Mutations in an antibody Fv modelled against ribosomal protein uL29

The starting design is an antibody Fv that sits against a helical surface of large ribosomal subunit protein uL29 from a Flavobacteriales bacterium. Its heavy-chain domain (VH) covers a hydrophobic patch and nearby glutamates, and meets the light-chain domain (VL) around a target arginine. All structures and binding outcomes here are computed predictions, not measurements.

Target sequence: MKPAVIREMTLEEVQDALMNERESLDKMRVQHAISPLENPLVLKEKKKDVARLLTELRSREEAQTEETVQEPAQQPAES

Starting design: VH: EVKLHQSGAELVNPGASVKISCKAPGYSFLKTAMEWVKQRPGHGLEWIGEIYPKINISNYNEKFKDKATFTADTSSNTAYMQLSSLTSDDSAVYYCAKNNLKYWGQGTTVTVSS VL: DIELTQSPSSMYASLGERVTITCKASQDIGKYLNWFQQKPGKSPKTLIYHADKLMDGVPSRFSGSGSGQDYSLIISSLEFEDMGIYYCLQSGSALATFGGGTKLELK

Predicted complex (target, then binder):
């Protein structure tokens, strides 16, 4: 997964992707310990994806702390 | 500004475990990771790892993977770090921090008796 | 692991002097670098984040610069309260790491 693709994601998409990729990596590591994967580059690439998502999440959460206050609904015109 | 409050100093025996708490404001707790840092006397700062409370994902420095365990309680806006199998090398001040280390707790001194 | 080499490890400086502390990363960290000040018995205090952004309440005599692997903390005119130990930290990878620190002492 390229960094540019990750930067186009919403915060929620980054969080969901991180949860999914972390779960996939954890399953792959257990499988590798039991029966070594035929192509260990798959494990290495998955680790990179998790690391990229973590780095992006950290950046997004830092920026998020200065969110603008949402305006309340405009006062409706009297009927 | 995020104000973090850590639990008090601990004097513990070798081989024991200790659990340090860090309370954050409710508006801040889920917004960013809680990060943990170790400082030994005469040594610099070491990053232990982080927990993202909203999604319950932890990321550990490999050096501390078998030493530290992070948990978070969203109902109390409190994160915890448990240190296990304590030795004299674990005697240090431990800090929590948030938002890419922009805000720091006051520190918790852990002393492992020899 | 990304190593941060912080220079100098200690230094003397006079009041009003321009002070520069450097932090060199072993690889490109994309400006994800913070600077901290720590006084004896106190928690670290963040001065600069994202290489060049000043934290609220930090005096304007502090500034940061750099990109890629090379970063600097600059104090334009040293004040007495600026004594302490300064650290850099990178968070441009999943494993954050600190520099070794710079002790700043008054001449």
């Amino acid at each position: 997964m390229k960094p540019a693709v990750i930067r186009e994601m919403t915060l929620e998409e980054v969080q969901d992707a991180l949860m999914n990729e972390r779960e996939s990596l954890d399953k792959m590591r257990v499988q590798h310990a039991i029966s070594p994967l035929e192509n260990p580059l798959v494990l290495k690439e998955k680790k990179k994806d998790v690391a990229r998502l973590l780095t992006e999440l950290r950046s997004r959460e830092e920026a998020q702390t200065e969110e603008t206050v949402q305006e309340p609904a405009q006062q409706p015109a009297e009927s | 500004e995020v104000k973090l409050h850590q639990s008090g100093a601990e004097l513990v025996n070798p081989g024991a475990s200790v659990k340090i708490s860090c309370k954050a404001p409710g508006y801040s707790f889920l917004k960013t990771a809680m990060e943990w840092v170790k400082q030994r006397p005469g040594h610099g700062l070491e990053w232990i790892g982080e927990i993202y409370p909203k999604i319950n994902i932890s990321n550990y420095n490999e050096k501390f993977k078998d030493k530290a365990t992070f948990t978070a309680d969203t109902s109390s806006n409190t994160a915890y770090m448990q240190l296990s199998s304590l030795t004299s090398d674990d005697s240090a001040v431990y800090y929590c921090a948030k938002n890419n280390l922009k805000y720091w707790g006051q520190g918790t001194t852990v002393t492992v008796s020899s | 692991d990304i190593e941060l080499t912080q220079s100098p490890s200690s230094m003397y400086a006079s009041l009003g002097e321009r002070v520069t502390i450097t932090c060199k990363a072993s690889q490109d960290i994309g400006k994800y670098l913070n600077w901290f000040q720590q006084k004896p018995g106190k928690s670290p205090k963040t001065l600069i984040y994202h290489a060049d952004k000043l934290m609220d309440g930090v005096p304007s005599r502090f500034s940061g610069s750099g990109s890629g692997q090379d970063y600097s903390l600059i104090i334009s005119s040293l004040e007495f309260e600026d004594m302490g130990i300064y650290y850099c930290l990178q968070s441009g990878s999943a494993l954050a790491t600190f520099g070794g620190g710079t002790k700043l002492e008054l001449k």

Numbering is sequential along each chain. Antibody residues are marked VH or VL, and unmarked residues belong to the target. Each round begins from the parent sequence, the best design so far.

Round 1 combines VH Tyr52Phe, at a ring lying against Leu54, Leu57 and Glu61, with VL Ser93Trp, at a serine whose backbone hydrogen-bonds to Arg58. The modelled interface deteriorates sharply. No reliable arrangement of the complex emerges, and the two effects cannot be separated.

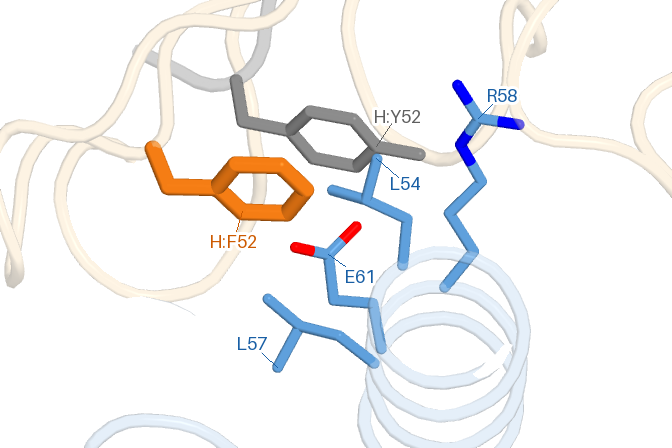
VH Tyr52Phe beside Leu54, Leu57, Arg58 and Glu61, with the old side chain gray, the new one orange and target residues blue. Only one of the repeated predictions is pictured each time, with dashes for its possible hydrogen bonds; the description keeps to bonds found in a majority of the models.

Round 2 pairs VL Ser93Trp, again beside Arg58, with VH Thr32His, where threonine rests against Glu61. The modelled interface deteriorates greatly, leaving the Fv's placement uncertain. Tryptophan is common to both rounds, but neither isolates it.

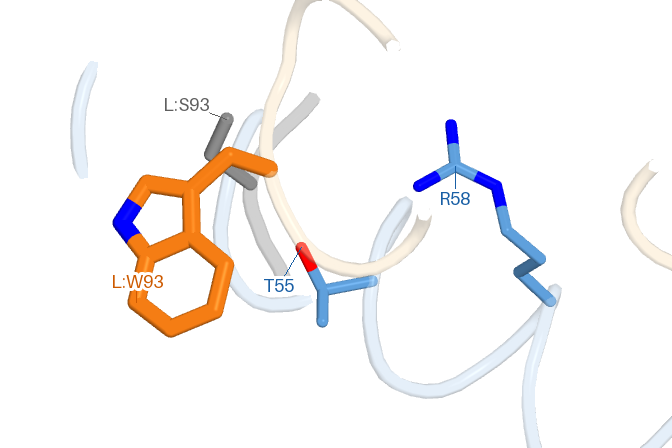
VL Ser93Trp near Thr55 and Arg58, overlaid on the parent's pose.

Round 3 makes VH Ile57Leu, VH Lys102Arg and VL Tyr32Phe. The isoleucine touches Met19 and Arg22, the lysine touches Glu62, and the tyrosine hydrogen-bonds to Ser59. A large deterioration of the modelled interface follows, with no trustworthy contacts to inspect. Phenylalanine lacks the hydroxyl for that bond, but the altered VH side-chain shapes could also matter.

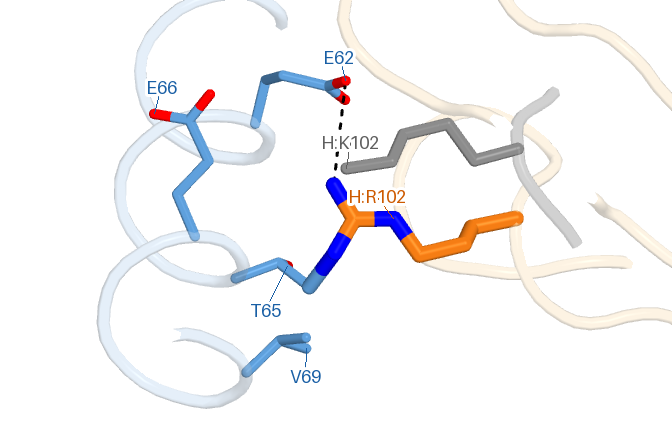
VH Lys102Arg with Glu62, Thr65, Glu66 and Val69.

Round 4 introduces VH Lys31Arg, VH Asn100Asp and VL Tyr32Trp. The lysine grazes Glu61 and Gln64, the asparagine lies against Arg58, and the tyrosine bonds to Ser59. The modelled interface deteriorates severely. The complex is too uncertain to show whether aspartate pairs with Arg58.

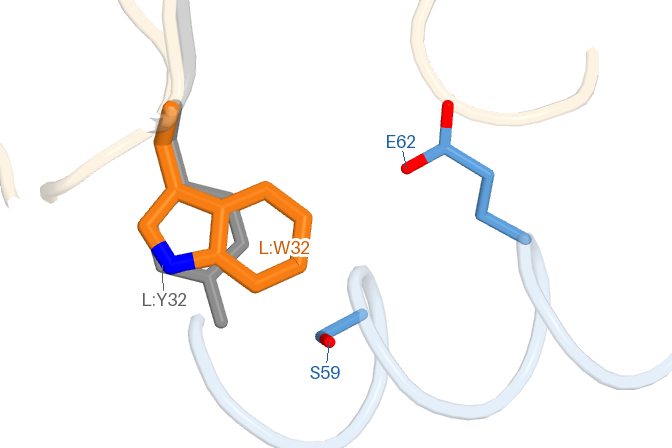
VL Tyr32Trp near Ser59 and Glu62, overlaid on the parent's pose.

Round 5 tests VH Ala33Tyr, where the backbone bonds to Glu61, and VH Ile55Tyr, where isoleucine meets Gln15 and Met19. The modelled interface deteriorates steeply, and no dependable pose is found. Either added ring might crowd the helices.

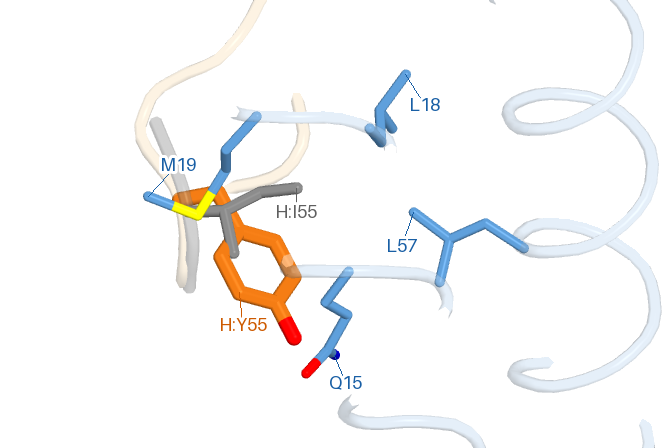
VH Ile55Tyr near Gln15, Leu18, Met19 and Leu57, overlaid on the parent's pose.

In round 6, VH Tyr52Phe, over Leu54, Leu57 and Glu61, accompanies VL Ser91Gly and VL Ser93Thr. Both serines hold Arg58 through their backbones. The modelled interface deteriorates, and its geometry is unresolved. Glycine's flexibility may loosen the loop around the arginine.

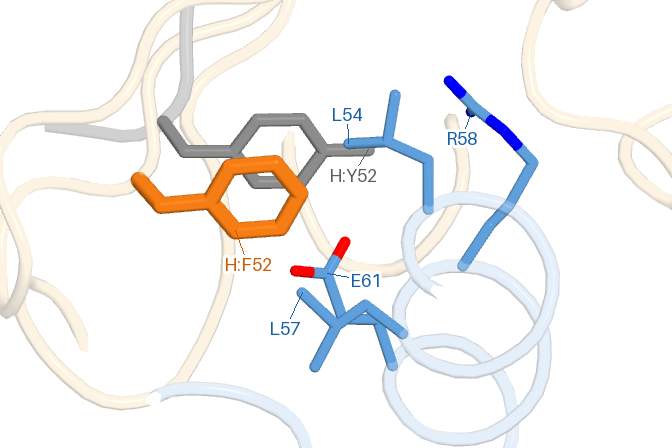
VH Tyr52Phe with Leu54, Leu57, Arg58 and Glu61.

Round 7 joins VH Tyr52Phe, on the same patch, to VL Ala96Ile, at an alanine with no steady target contact. The modelled interface improves, and both mutations enter the parent sequence. Phenylalanine keeps the tyrosine's contacts, while isoleucine reaches Arg58. Salt bridges also appear from VH Glu35 to Arg58 and from VH Lys102 to Glu62. Isoleucine plausibly fills space beside the arginine, and a less polar ring may suit the leucines, although neither can be credited alone.

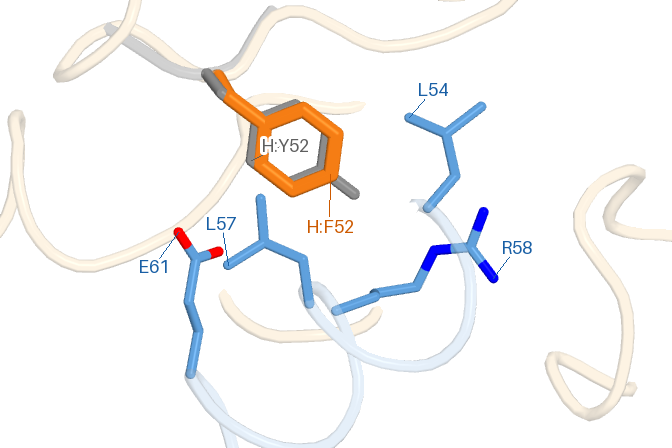
VH Tyr52Phe among Leu54, Leu57, Arg58 and Glu61.

Round 8 makes VH Tyr27Arg, at a site without steady target contact, VH Thr32His, against Glu61, and VL Tyr32Lys, at the partner of Ser59. The modelled interface improves, and all three are carried forward. Histidine lies against Glu61 and Thr65, hydrogen-bonding to Thr65 and to the Glu61 backbone. The arginine makes no lasting contact, and the lysine only brushes Thr55 and Ser59. VH Asn100 gains contact with Arg58, while the salt bridges from VH Glu35 to Arg58 and VL Lys53 to Glu66 disappear. Histidine's longer polar reach is a possible explanation, but its contribution is not isolated.

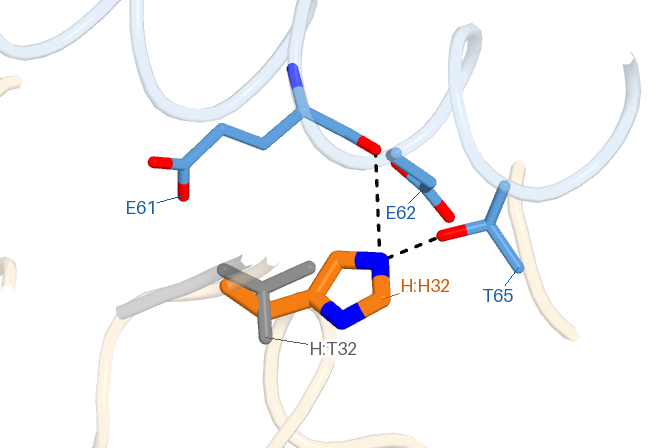
VH Thr32His with Glu61, Glu62 and Thr65.

Round 9 combines VH Lys31Arg, at the fringe of Glu61, the reversion VH Phe52Tyr, over Leu54, Leu57 and Glu61, and VH Ile57Val, against Met19 and Arg22. The modelled interface deteriorates markedly. Arginine stays peripheral and tyrosine keeps the ring's contacts, but valine loses Arg22. Although VH Ile55 gains Leu18, VH His32 no longer nestles against Thr65 and VH Lys102 releases Glu62. Valine's shorter reach or the restored hydroxyl may be responsible.

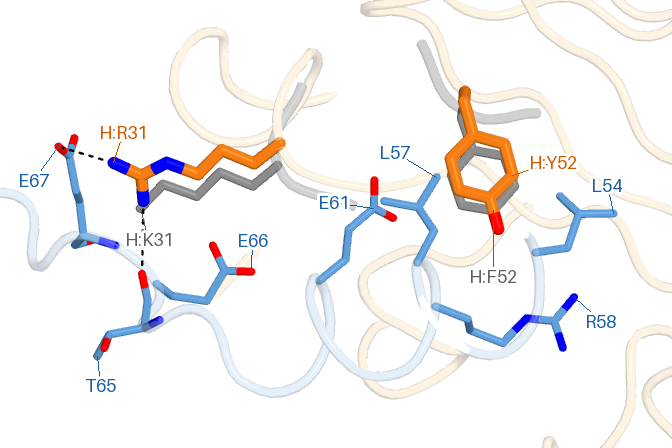
VH Phe52Tyr and VH Lys31Arg with Leu54, Leu57, Arg58, Glu61 and Thr65.

Round 10 introduces VH Glu35Arg, VH Ile57Val and VH Asn59Val. The glutamate skims Arg58, the isoleucine meets Met19 and Arg22, and the asparagine touches Leu54. Deterioration of the modelled interface is severe, with no credible placement. The new positive charge could repel Arg58.

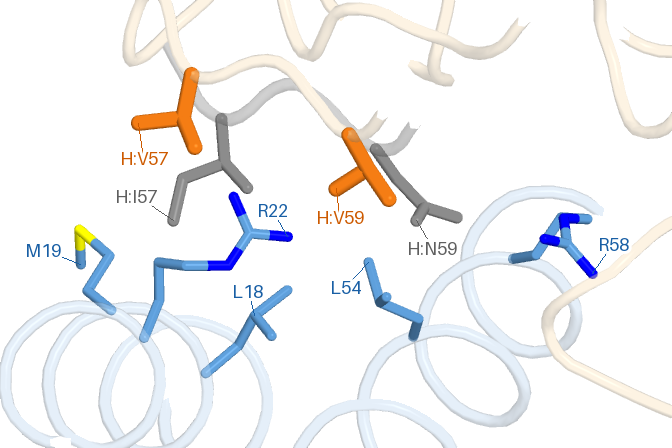
VH Ile57Val and VH Asn59Val near Met19, Arg22, Leu54 and Arg58, overlaid on the parent's pose.

Round 11 restores two tyrosines through VH Phe52Tyr and VL Lys32Tyr. The phenylalanine covers Leu54, Leu57 and Glu61, while the lysine brushes Thr55 and Ser59. The modelled interface deteriorates greatly. VH Tyr52 keeps the same neighbours, VL Tyr32 bonds to Ser59 and touches Glu62, and VH Asn59 bonds to Arg22. However, VH Asn100 and VH Lys102 lose packing against Glu62, and the salt bridge there breaks. That bridge also vanishes in round 9, suggesting that VH Phe52 supports it indirectly.

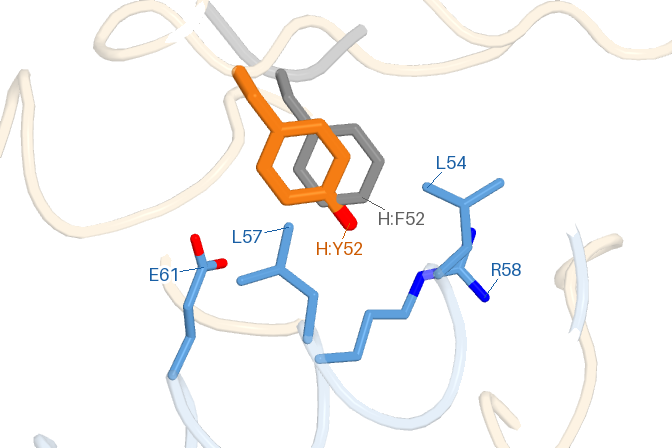
VH Phe52Tyr with Leu54, Leu57, Arg58 and Glu61.

Round 12 tests VH Lys31Tyr, at the edge of Glu61, with VL Ser91Thr and VL Ile96Met, where the serine backbone and the isoleucine side chain meet Arg58. The modelled interface deteriorates sharply. Tyrosine remains marginal and methionine still touches Arg58, but threonine loses the backbone bond. VL Ala94 also leaves Leu54, while VH Ile55 gains Leu18. Threonine's branching may distort the loop that cradles the arginine.

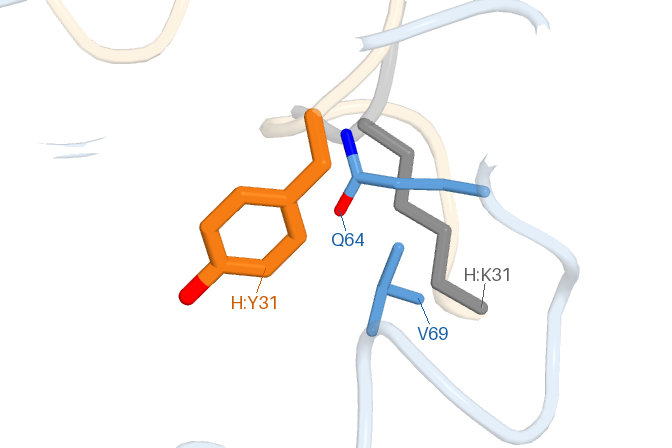
VH Lys31Tyr with Gln64 and Val69.

Round 13 pairs VH Glu50Met, at a salt bridge to Arg58, with VH Asn59Trp, beside Leu54. The result is a large deterioration of the modelled interface. Methionine merely rests against Arg58, while tryptophan spreads across Arg22, Leu25, Val50 and Leu54. The broader contact apparently cannot replace the lost charge pair.

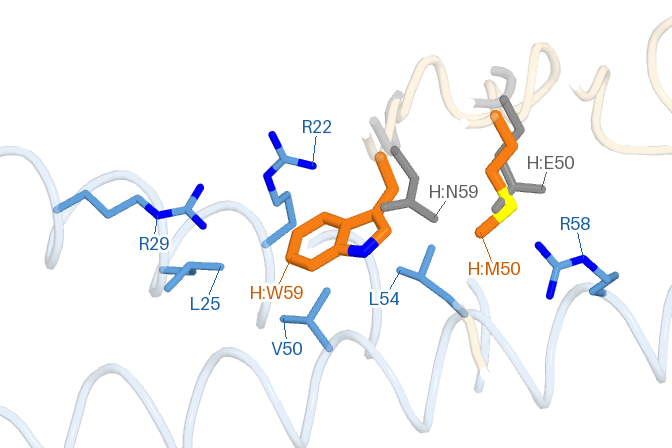
VH Asn59Trp and VH Glu50Met with Arg22, Leu25, Val50, Leu54 and Arg58.

Round 14 makes VH Ser58Gln and VL Ser93Trp, at serines whose backbones bond to Arg22 and Arg58, respectively. The modelled interface is essentially unchanged in quality, and the parent sequence is retained. Both bonds persist, probably because they need no particular side chain, although VH His32 loses its bond to Thr65 and VL Ala94 leaves Leu54. The tryptophan of rounds 1 and 2 is thus tolerated in this background.

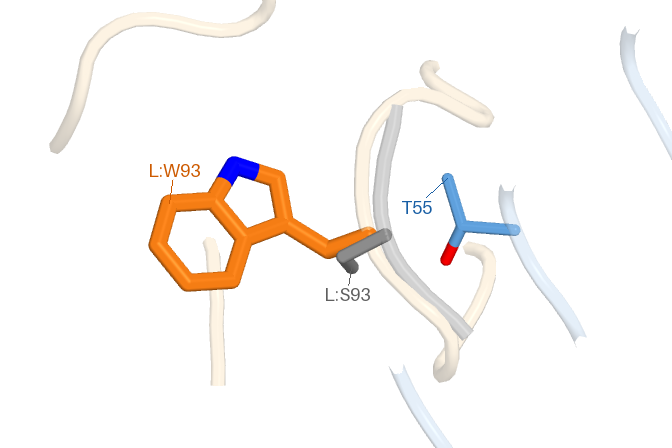
VL Ser93Trp beside Thr55.

Round 15 combines VH His32Thr, where histidine engages Glu61 and Thr65, with VH Ala33Lys, where the backbone bonds to Glu61. The modelled interface deteriorates heavily, and the Fv cannot be placed with confidence. Threonine probably gives up histidine's bonds, and lysine may lack room despite the nearby negative charge.

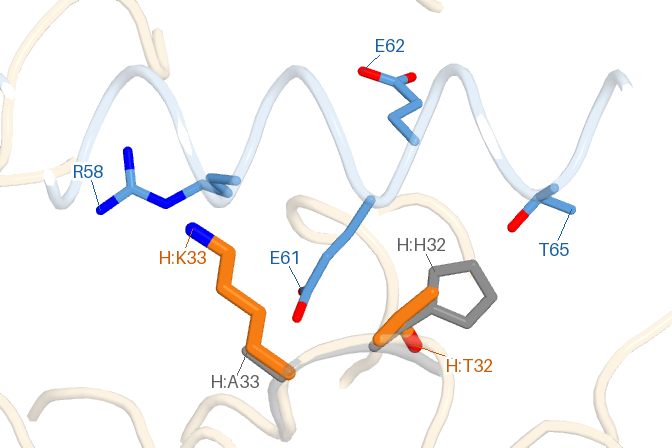
VH His32Thr and VH Ala33Lys near Arg58, Glu61, Glu62 and Thr65, overlaid on the parent's pose.

The best design is the parent sequence established in round 8, carrying VH Tyr27Arg, VH Thr32His, VH Tyr52Phe, VL Tyr32Lys and VL Ala96Ile. Its modelled interface is greatly improved over the start and is predicted with moderate confidence.

Final design: VH: EVKLHQSGAELVNPGASVKISCKAPGRSFLKHAMEWVKQRPGHGLEWIGEIFPKINISNYNEKFKDKATFTADTSSNTAYMQLSSLTSDDSAVYYCAKNNLKYWGQGTTVTVSS VL: DIELTQSPSSMYASLGERVTITCKASQDIGKKLNWFQQKPGKSPKTLIYHADKLMDGVPSRFSGSGSGQDYSLIISSLEFEDMGIYYCLQSGSALITFGGGTKLELK

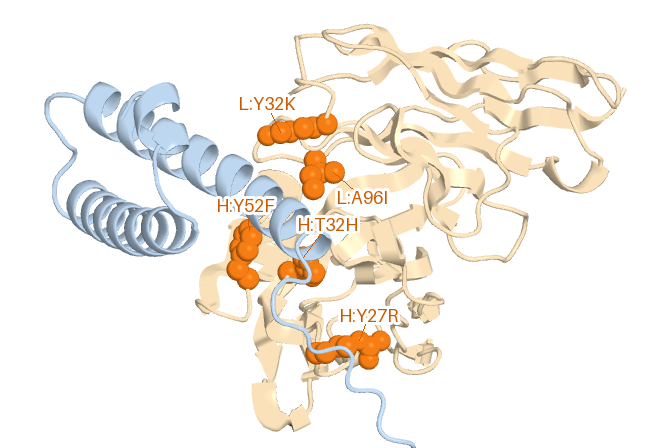
The whole final complex, with the target pale blue, the Fv pale orange and side chains that differ from the start as orange spheres.

The predictions favor a binder that surrounds Arg58 with a negative charge at VH Glu50, a hydrophobic side chain at VL Ile96, and backbone hydrogen bonds from VL Ser91, VL Ser93 and VL Ala94. The patch formed by Met19, Leu54 and Leu57 suits the nonpolar VH Phe52, VH Ile55 and VH Ile57. Glu61, Glu62 and Thr65 suit polar partners, namely VH His32, the VH Ala33 backbone, VH Asn100 and the positively charged VH Lys102. Because mutations are only tested in groups, the cautions are tentative. The predictions disfavor removing negative charge or adding positive charge beside Arg58, enlarging VH Ala33, replacing VH Ile57 or VL Ser91 even with similar residues, and restoring tyrosine at VH position 52.